# Side-chain swaps in a minibinder against a Chloroflexota SRPBCC domain-containing protein

Target, an SRPBCC domain-containing protein from a Chloroflexota bacterium: MVQASTDAIVQEVEYPHPIDLVWEALTDRDAIAEWAFVEGAVVEGFRPEVGARYSFVDPDAEGWSGRVEGEILAVEPPHRLSYTWVGDGGSTVVTFILASTAHGTRLRLEQTGFDRYGENGQRARESMDEGWGRHILRGSFERVLDKLALKDQPRT

Starting binder, 90 residues: GFDEVYESMPPISESLFDDLLFFVSMDLFSLPREERRALNDIYRRIDELRERFRENGGRLSPEDRRRLRRAMEELYERNGDPFAEYFARR

Modelled complex:
């Protein structure tokens, strides 16, 4: 297990799914809408092409912005995806790195740039680290992978 | 508990409101949609109190101070030590 640096998020998870399936979950707009925001999230502009701009919008947001925006920085199928992640008061870079293993796929998540939140960087990093770990990588993302795997299985 | 944390909070000010709203926004970015409804409500309530604070020359009525305390308590109940630590540095 890789230890997190003081100003970055680093998490690793191994999934019992082939690398192309994990890559699909990371890059397909409909899949992203299911794991990043639960049903009803609006995903705009996401295409796995360098320079594409995207946004994630919570249509139910009241008072707060409900919006993440960014730009795709790197796309190296099926191994690497990176994009900027811009939300309330700061800007970070999210990077996913995939490698095949004997039992499936290892996913590494890195998020850097929390110094751009200034003195609020620690709060931003800690909150997003828990969200990535508890709610996404070991929650909604697993469910999306399982759903995609069932769609690929032959009927018996 | 929260009573001790509340007694050590910074005084009510424009910066306290800004810090509270930022604090809530980080939870809002980190949670699935179905968990965000209560947090959206907390955000709205704090933001409305900030507007009243501004409209009343930098003051809150006793009732609005109680409303602000309640919103802070809800954040503390959800976050625990991270809430207390964030505001201890303020």

The site comprised a largely helical stretch of the target, from Y117 to H135, and neighbouring loops and strands around target E39, W64 and D88. Binder helix 2 spanned both regions, with helix 3 facing the loops and helix 5 the helical stretch. All structures and binding effects described here were computed, not measured.

Each round altered the best design so far, called the reference. Swaps always refer to the binder, and target residues are marked as such.

Round 1. F22E/Y86L replaced two aromatic residues. F22 in helix 2 had rested against target Y117, N120 and R123, while Y86 in helix 5 had touched the latter two and hydrogen-bonded to target N120. On this prediction, the pair would make binding much weaker. No reliable complex emerged. Losing both rings from one patch, and adding a charge there, probably undid its packing, although neither swap was tested alone.

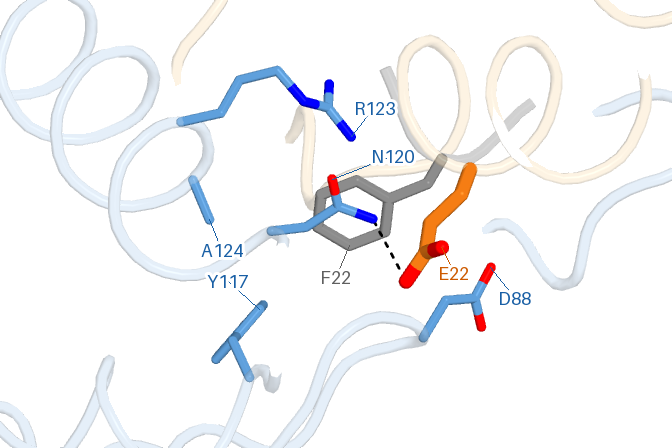
F22E beside target Y117, N120 and R123, with the old side chain gray, the new one orange and target residues blue. In every panel, a dashed line is a polar contact in that particular model; the text follows the consensus of the predictions, so the two can differ.

Round 2. F22I/R36K/Y43E/N79T altered F22 together with R36 and Y43 in helix 3 and N79 in helix 4. R36 had formed a salt bridge with target D58, Y43 had lain against target G63 and W64, and N79 had grazed target R123. The combination appeared to compromise predicted binding severely, and the binder could not be placed with confidence. The loss of aromatic packing in both regions was a plausible cause, but the four effects could not be separated.

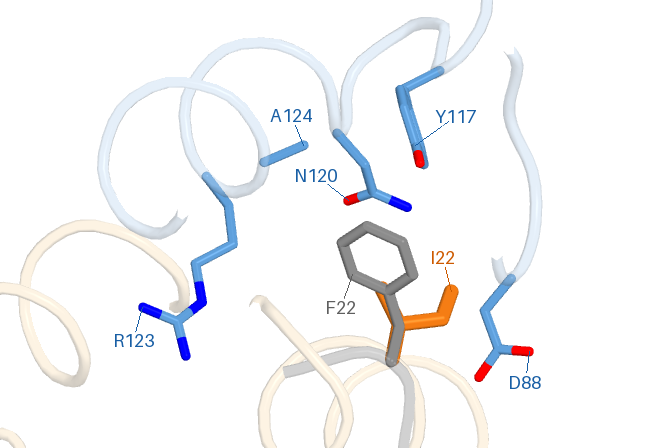
F22I, overlaid on the earlier pose, near target Y117, N120 and R123.

Round 3. F22D/L28Q/F29L/R33E changed F22, two further helix 2 residues and R33 in helix 3. L28 had touched target W64, and F29 had sat among target W64, V68, W85, G87 and D88. R33 had contacted target V38, the backbone of target E39 and, through a salt bridge, target D60. Carrying these swaps, the binder was predicted to be far weaker than the reference. Its position was unresolved. Reversing a charge beside acidic loops may have compounded the loss of nonpolar surface.

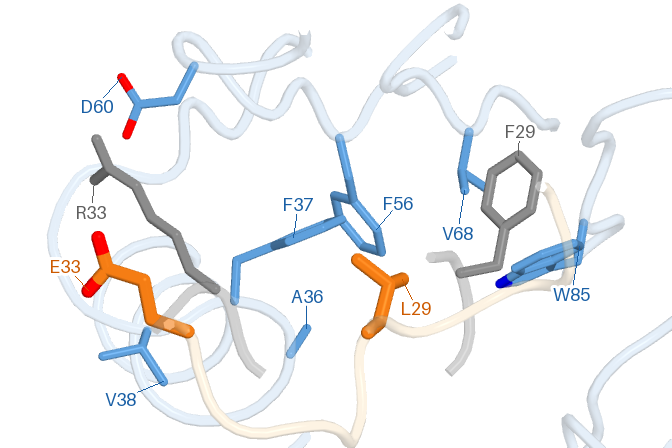
F29L/R33E, overlaid on the earlier pose, with target V38, D60, V68 and W85.

Round 4. F29Q/Y43W/R66E/R89K replaced two rings that had contacted target W64, along with R66 in helix 4, which had no steady target contact, and R89 in helix 5, which had brushed target Q122. After these swaps, the binder showed a gain in predicted affinity and became the reference. Q29 still touched target W64 and D88 and hydrogen-bonded to the latter's backbone. W43 hydrogen-bonded to the backbone of target G63, and K89 to target Q122, while E66 stayed uninvolved. Elsewhere, binder D27 gained hydrogen bonds to target S127, and binder N40 lost its bond to target W64. Pairing with loop backbone groups may have outweighed the reduced packing at position 29, though no single swap could be credited.

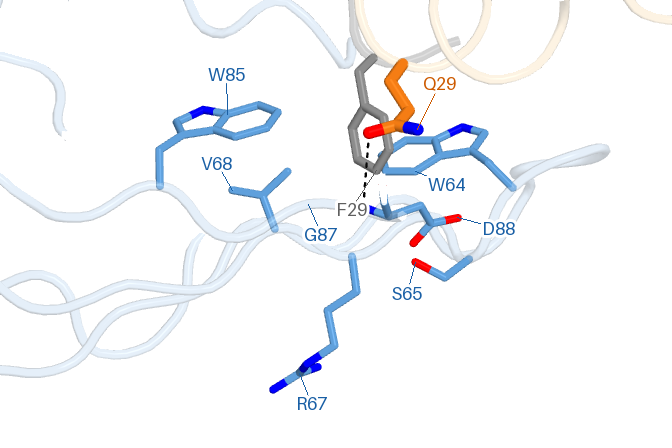
F29Q among target W64, V68, W85, G87 and D88.

Round 5. D27Q lengthened and neutralized a helix 2 residue that had formed a salt bridge with target R123 and hydrogen bonds with target S127. The variant's computed affinity decreased sharply, and no dependable binding arrangement was found. Glutamine can form hydrogen bonds but not a salt bridge, which suggested that aspartate's charge, its short reach or both mattered.

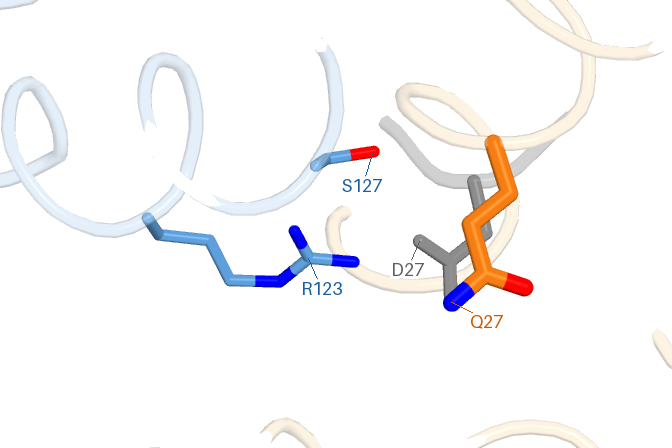
D27Q with target R123 and S127.

Round 6. L28K/P32K introduced two lysines. L28 had by then rested on target G63, and P32, in the loop after helix 2, on target H135. On this prediction, the swaps would weaken binding greatly. The new contacts could not be determined. Long, charged side chains may have suited these packing positions poorly, despite the acidic target residues nearby.

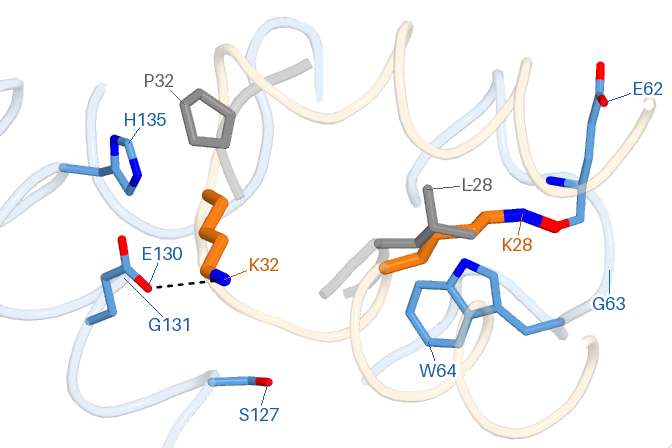
L28K/P32K near target E62, G63, E130 and H135.

Round 7. P82S replaced a helix 5 proline that had leaned on target E126. The swap appeared to boost predicted binding and was carried forward. S82 hydrogen-bonded to target E126, and a hydroxyl was probably a better partner for that carboxylate than a nonpolar ring. Small adjustments elsewhere may also have contributed: binder M26 exchanged contact with target Y117 for target M128, and binder L31 moved from target H135 to target E130.

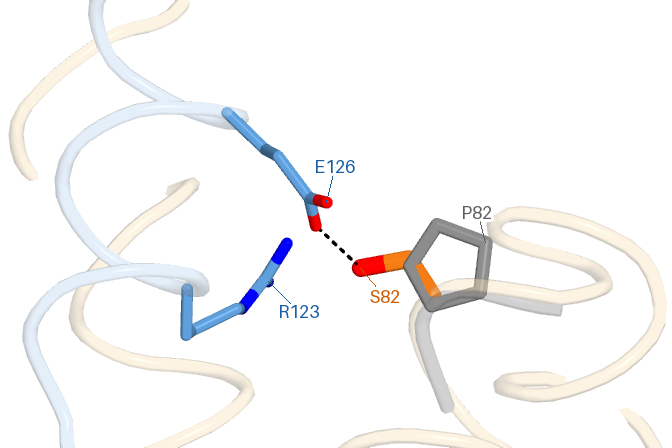
P82S with target R123 and E126.

Round 8. F23Y/Q29M/R33P/R90N altered four hydrogen-bonding positions. F23 in helix 2 had lain against target R123 and bonded to it through its own backbone. Q29 and R33 had bonded to the backbones of target D88 and E39, respectively, and the terminal R90 had paired with target E119 and N120. Carrying this set, the binder was expected to be much weaker than the reference. It adopted no trustworthy pose. Lost polar contacts or a proline-induced distortion of helix 3 could have been responsible.

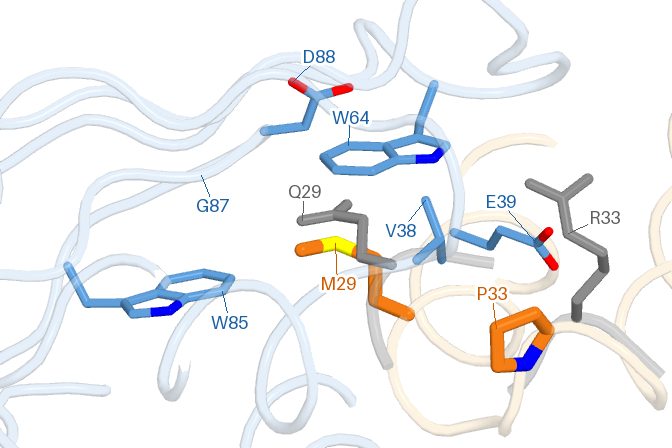
Q29M/R33P, overlaid on the earlier pose, near target E39, W64 and D88.

Round 9. F23R placed an arginine where the phenyl ring had met target R123. After this swap, the binder showed a large loss in modelled affinity relative to the reference, with no well-defined complex. A phenyl ring can lie favorably along an arginine, whereas a second positive charge probably repelled it.

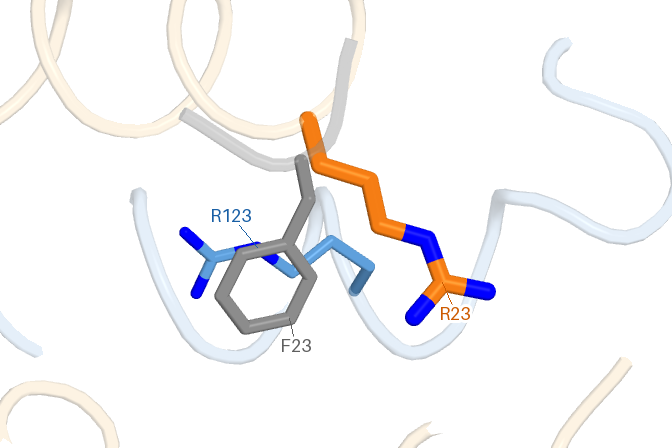
F23R, overlaid on the earlier pose, beside target R123.

Round 10. R36N/N40L changed two helix 3 residues. In the reference, R36 had rested against target V38, and N40 had only skimmed target E62. The variant's predicted affinity increased, and it became the reference. N36 made no lasting target contact, while L40 settled against target E62, plausibly along the nonpolar part of that side chain. This packing may have explained the gain, although the swaps were not separated. The gain came despite binder D27 now lying near the like-charged target E130.

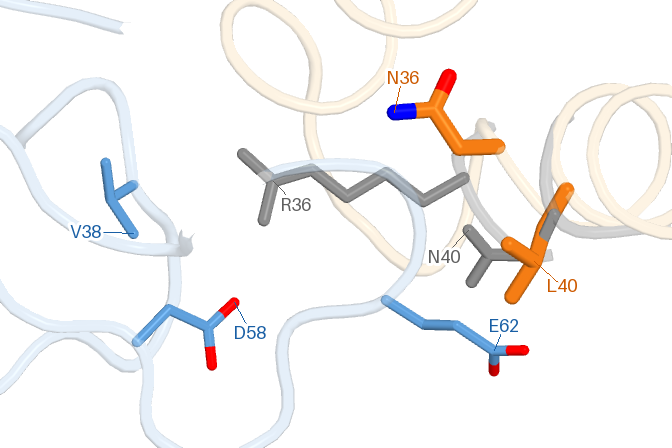
R36N/N40L with target V38, D58 and E62.

Round 11. P32A removed the loop proline that had contacted target H135. On this prediction, the swap would make binding far weaker. The binder no longer docked convincingly. Proline probably supplied both a packing surface and a backbone restraint between helices 2 and 3, so its loss alone might also have accounted for round 6.

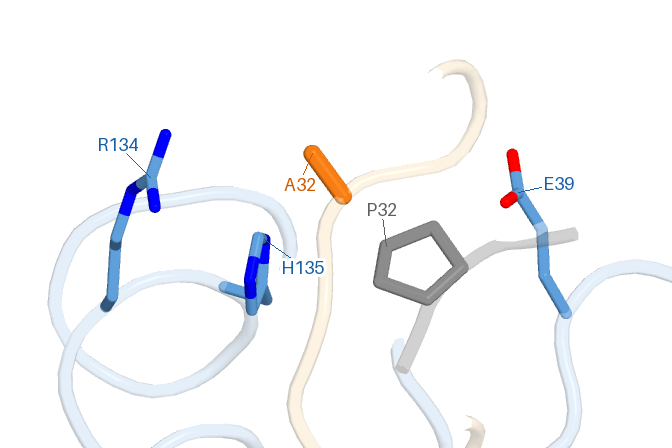
P32A, overlaid on the earlier pose, near target E39, R134 and H135.

Round 12. M26E/P32S replaced the same proline and a helix 2 methionine that had nestled against target R123, A124 and M128, with its backbone bonded to target S127. The pair appeared to compromise computed binding badly, leaving no interpretable interface. A carboxylate would be expected to fit this largely nonpolar contact poorly, but the accompanying loss of P32 left the cost of M26E unknown.

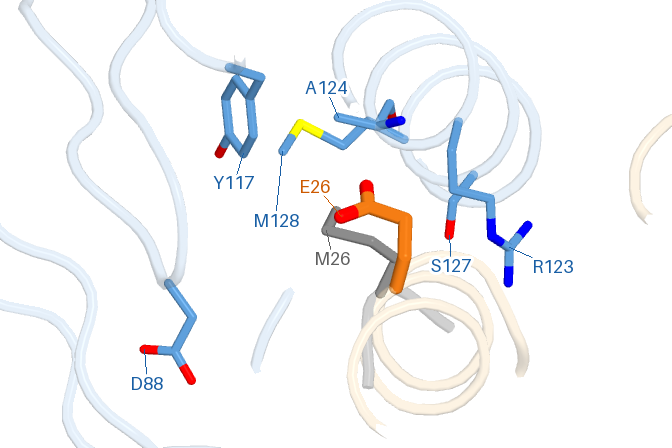
M26E, overlaid on the earlier pose, among target R123, A124, S127 and M128.

Round 13. D18N neutralized a helix 2 residue that had no steady contact with the target. Carrying it, the binder was predicted to bind about as well as the reference, which was retained. N18 also stayed clear of the target, so the charge there probably mattered little.

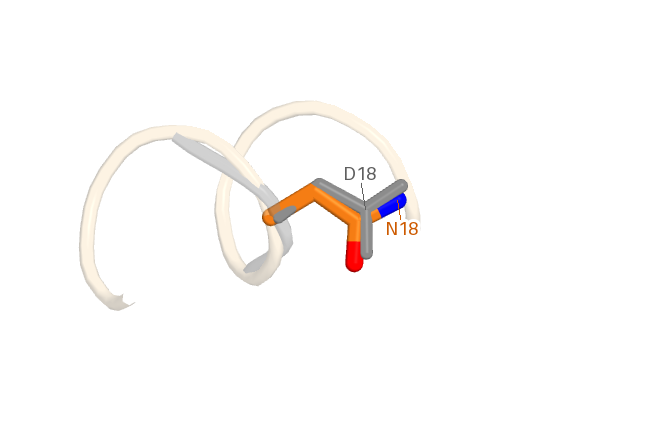
D18N, with no target residue close enough to be drawn.

Round 14. L40F enlarged the helix 3 residue that had lain against target E62. After this swap, the binder showed a loss in predicted affinity relative to the reference. F40 touched both target E62 and G63, and binder R33 gained a hydrogen bond to the backbone of target D60, but binder R44 lost its salt bridge to target E62. The bulkier ring may have disrupted an ion pair worth more than the added contacts.

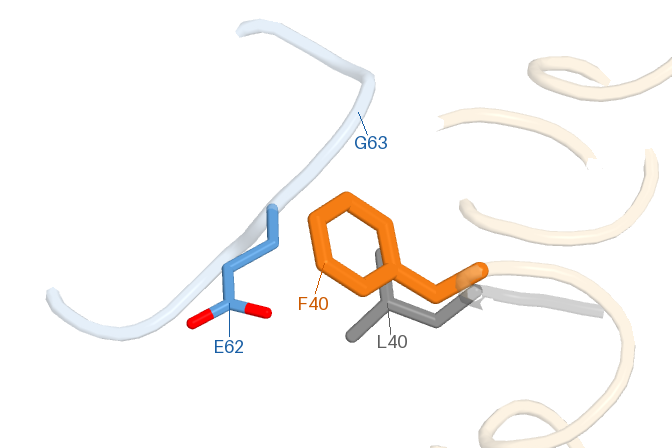
L40F beside target E62 and G63.

Round 15. D27I put a branched, nonpolar residue in place of the aspartate that had engaged target R123 and S127 and lain near target E130. The variant's modelled affinity decreased steeply, and its placement was uncertain. Any relief from like-charge repulsion apparently fell short of the lost polar interactions, in keeping with round 5.

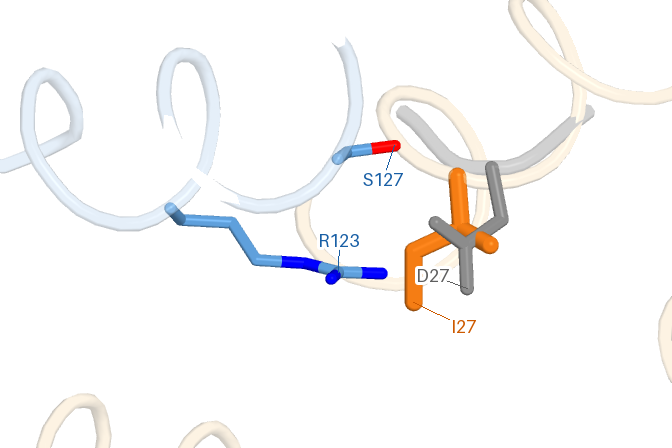
D27I, overlaid on the earlier pose, with target R123 and S127.

Round 16. N79D added a negative charge at a helix 4 position that had made only glancing contact with target R123. On this prediction, binding would be about the same, and the reference was kept. D79 formed no steady target contact, and binder F22 lost its contact with target G89. The position was probably too peripheral to support a salt bridge.

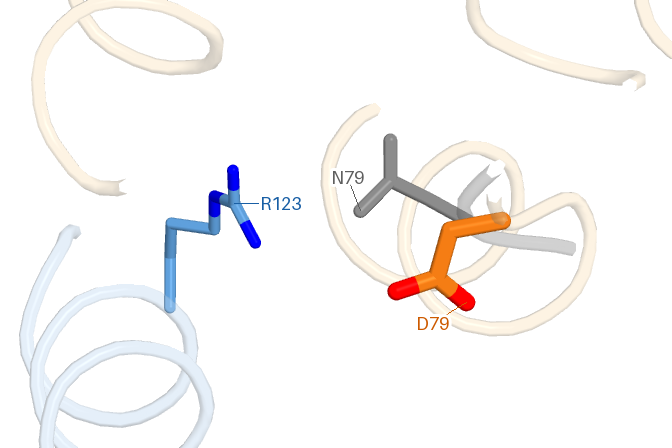
N79D near target R123.

The best design overall came from round 10. It carried F29Q/R36N/N40L/Y43W/R66E/P82S/R89K and was predicted to bind far better than the starting design, with a confidently modelled interface.

Final binder: GFDEVYESMPPISESLFDDLLFFVSMDLQSLPREENRALLDIWRRIDELRERFRENGGRLSPEDRERLRRAMEELYERNGDSFAEYFAKR

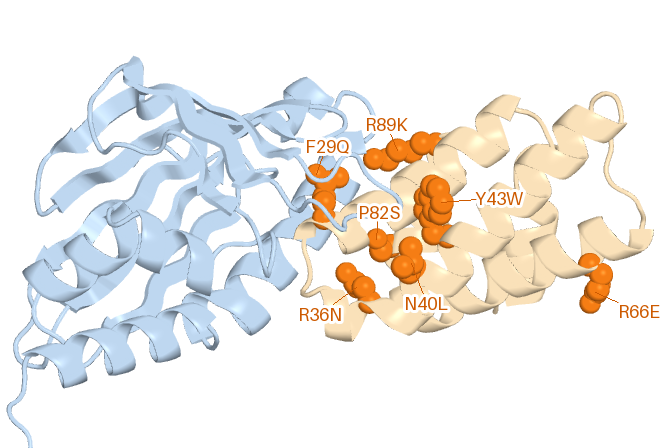
The final complex, with the target pale blue, the binder pale orange and side chains that differ from the start shown as orange spheres.

Along the target's helical stretch, the predictions favored an aromatic F23 against target R123, a short acidic D27 engaging target R123 and S127, a rigid P32 against target H135, and a small hydrogen-bonding S82 beside target E126. Single swaps supported each preference. Binder F22, M26 and Y86 supplied further aromatic or nonpolar packing, although they were changed only in combinations.

At the target's loops, the favored combinations placed hydrogen-bonding side chains, Q29 and W43, against the backbones of target D88 and G63. They also placed a medium-sized aliphatic L40 beside target E62, compatible with the salt bridge from binder R44. Overall, the predictions argued against a positive charge at binder position 23, a neutral replacement at 27, loss of proline at 32 and a phenyl ring at 40, while charge changes at the outlying positions 18 and 79 offered no evident benefit.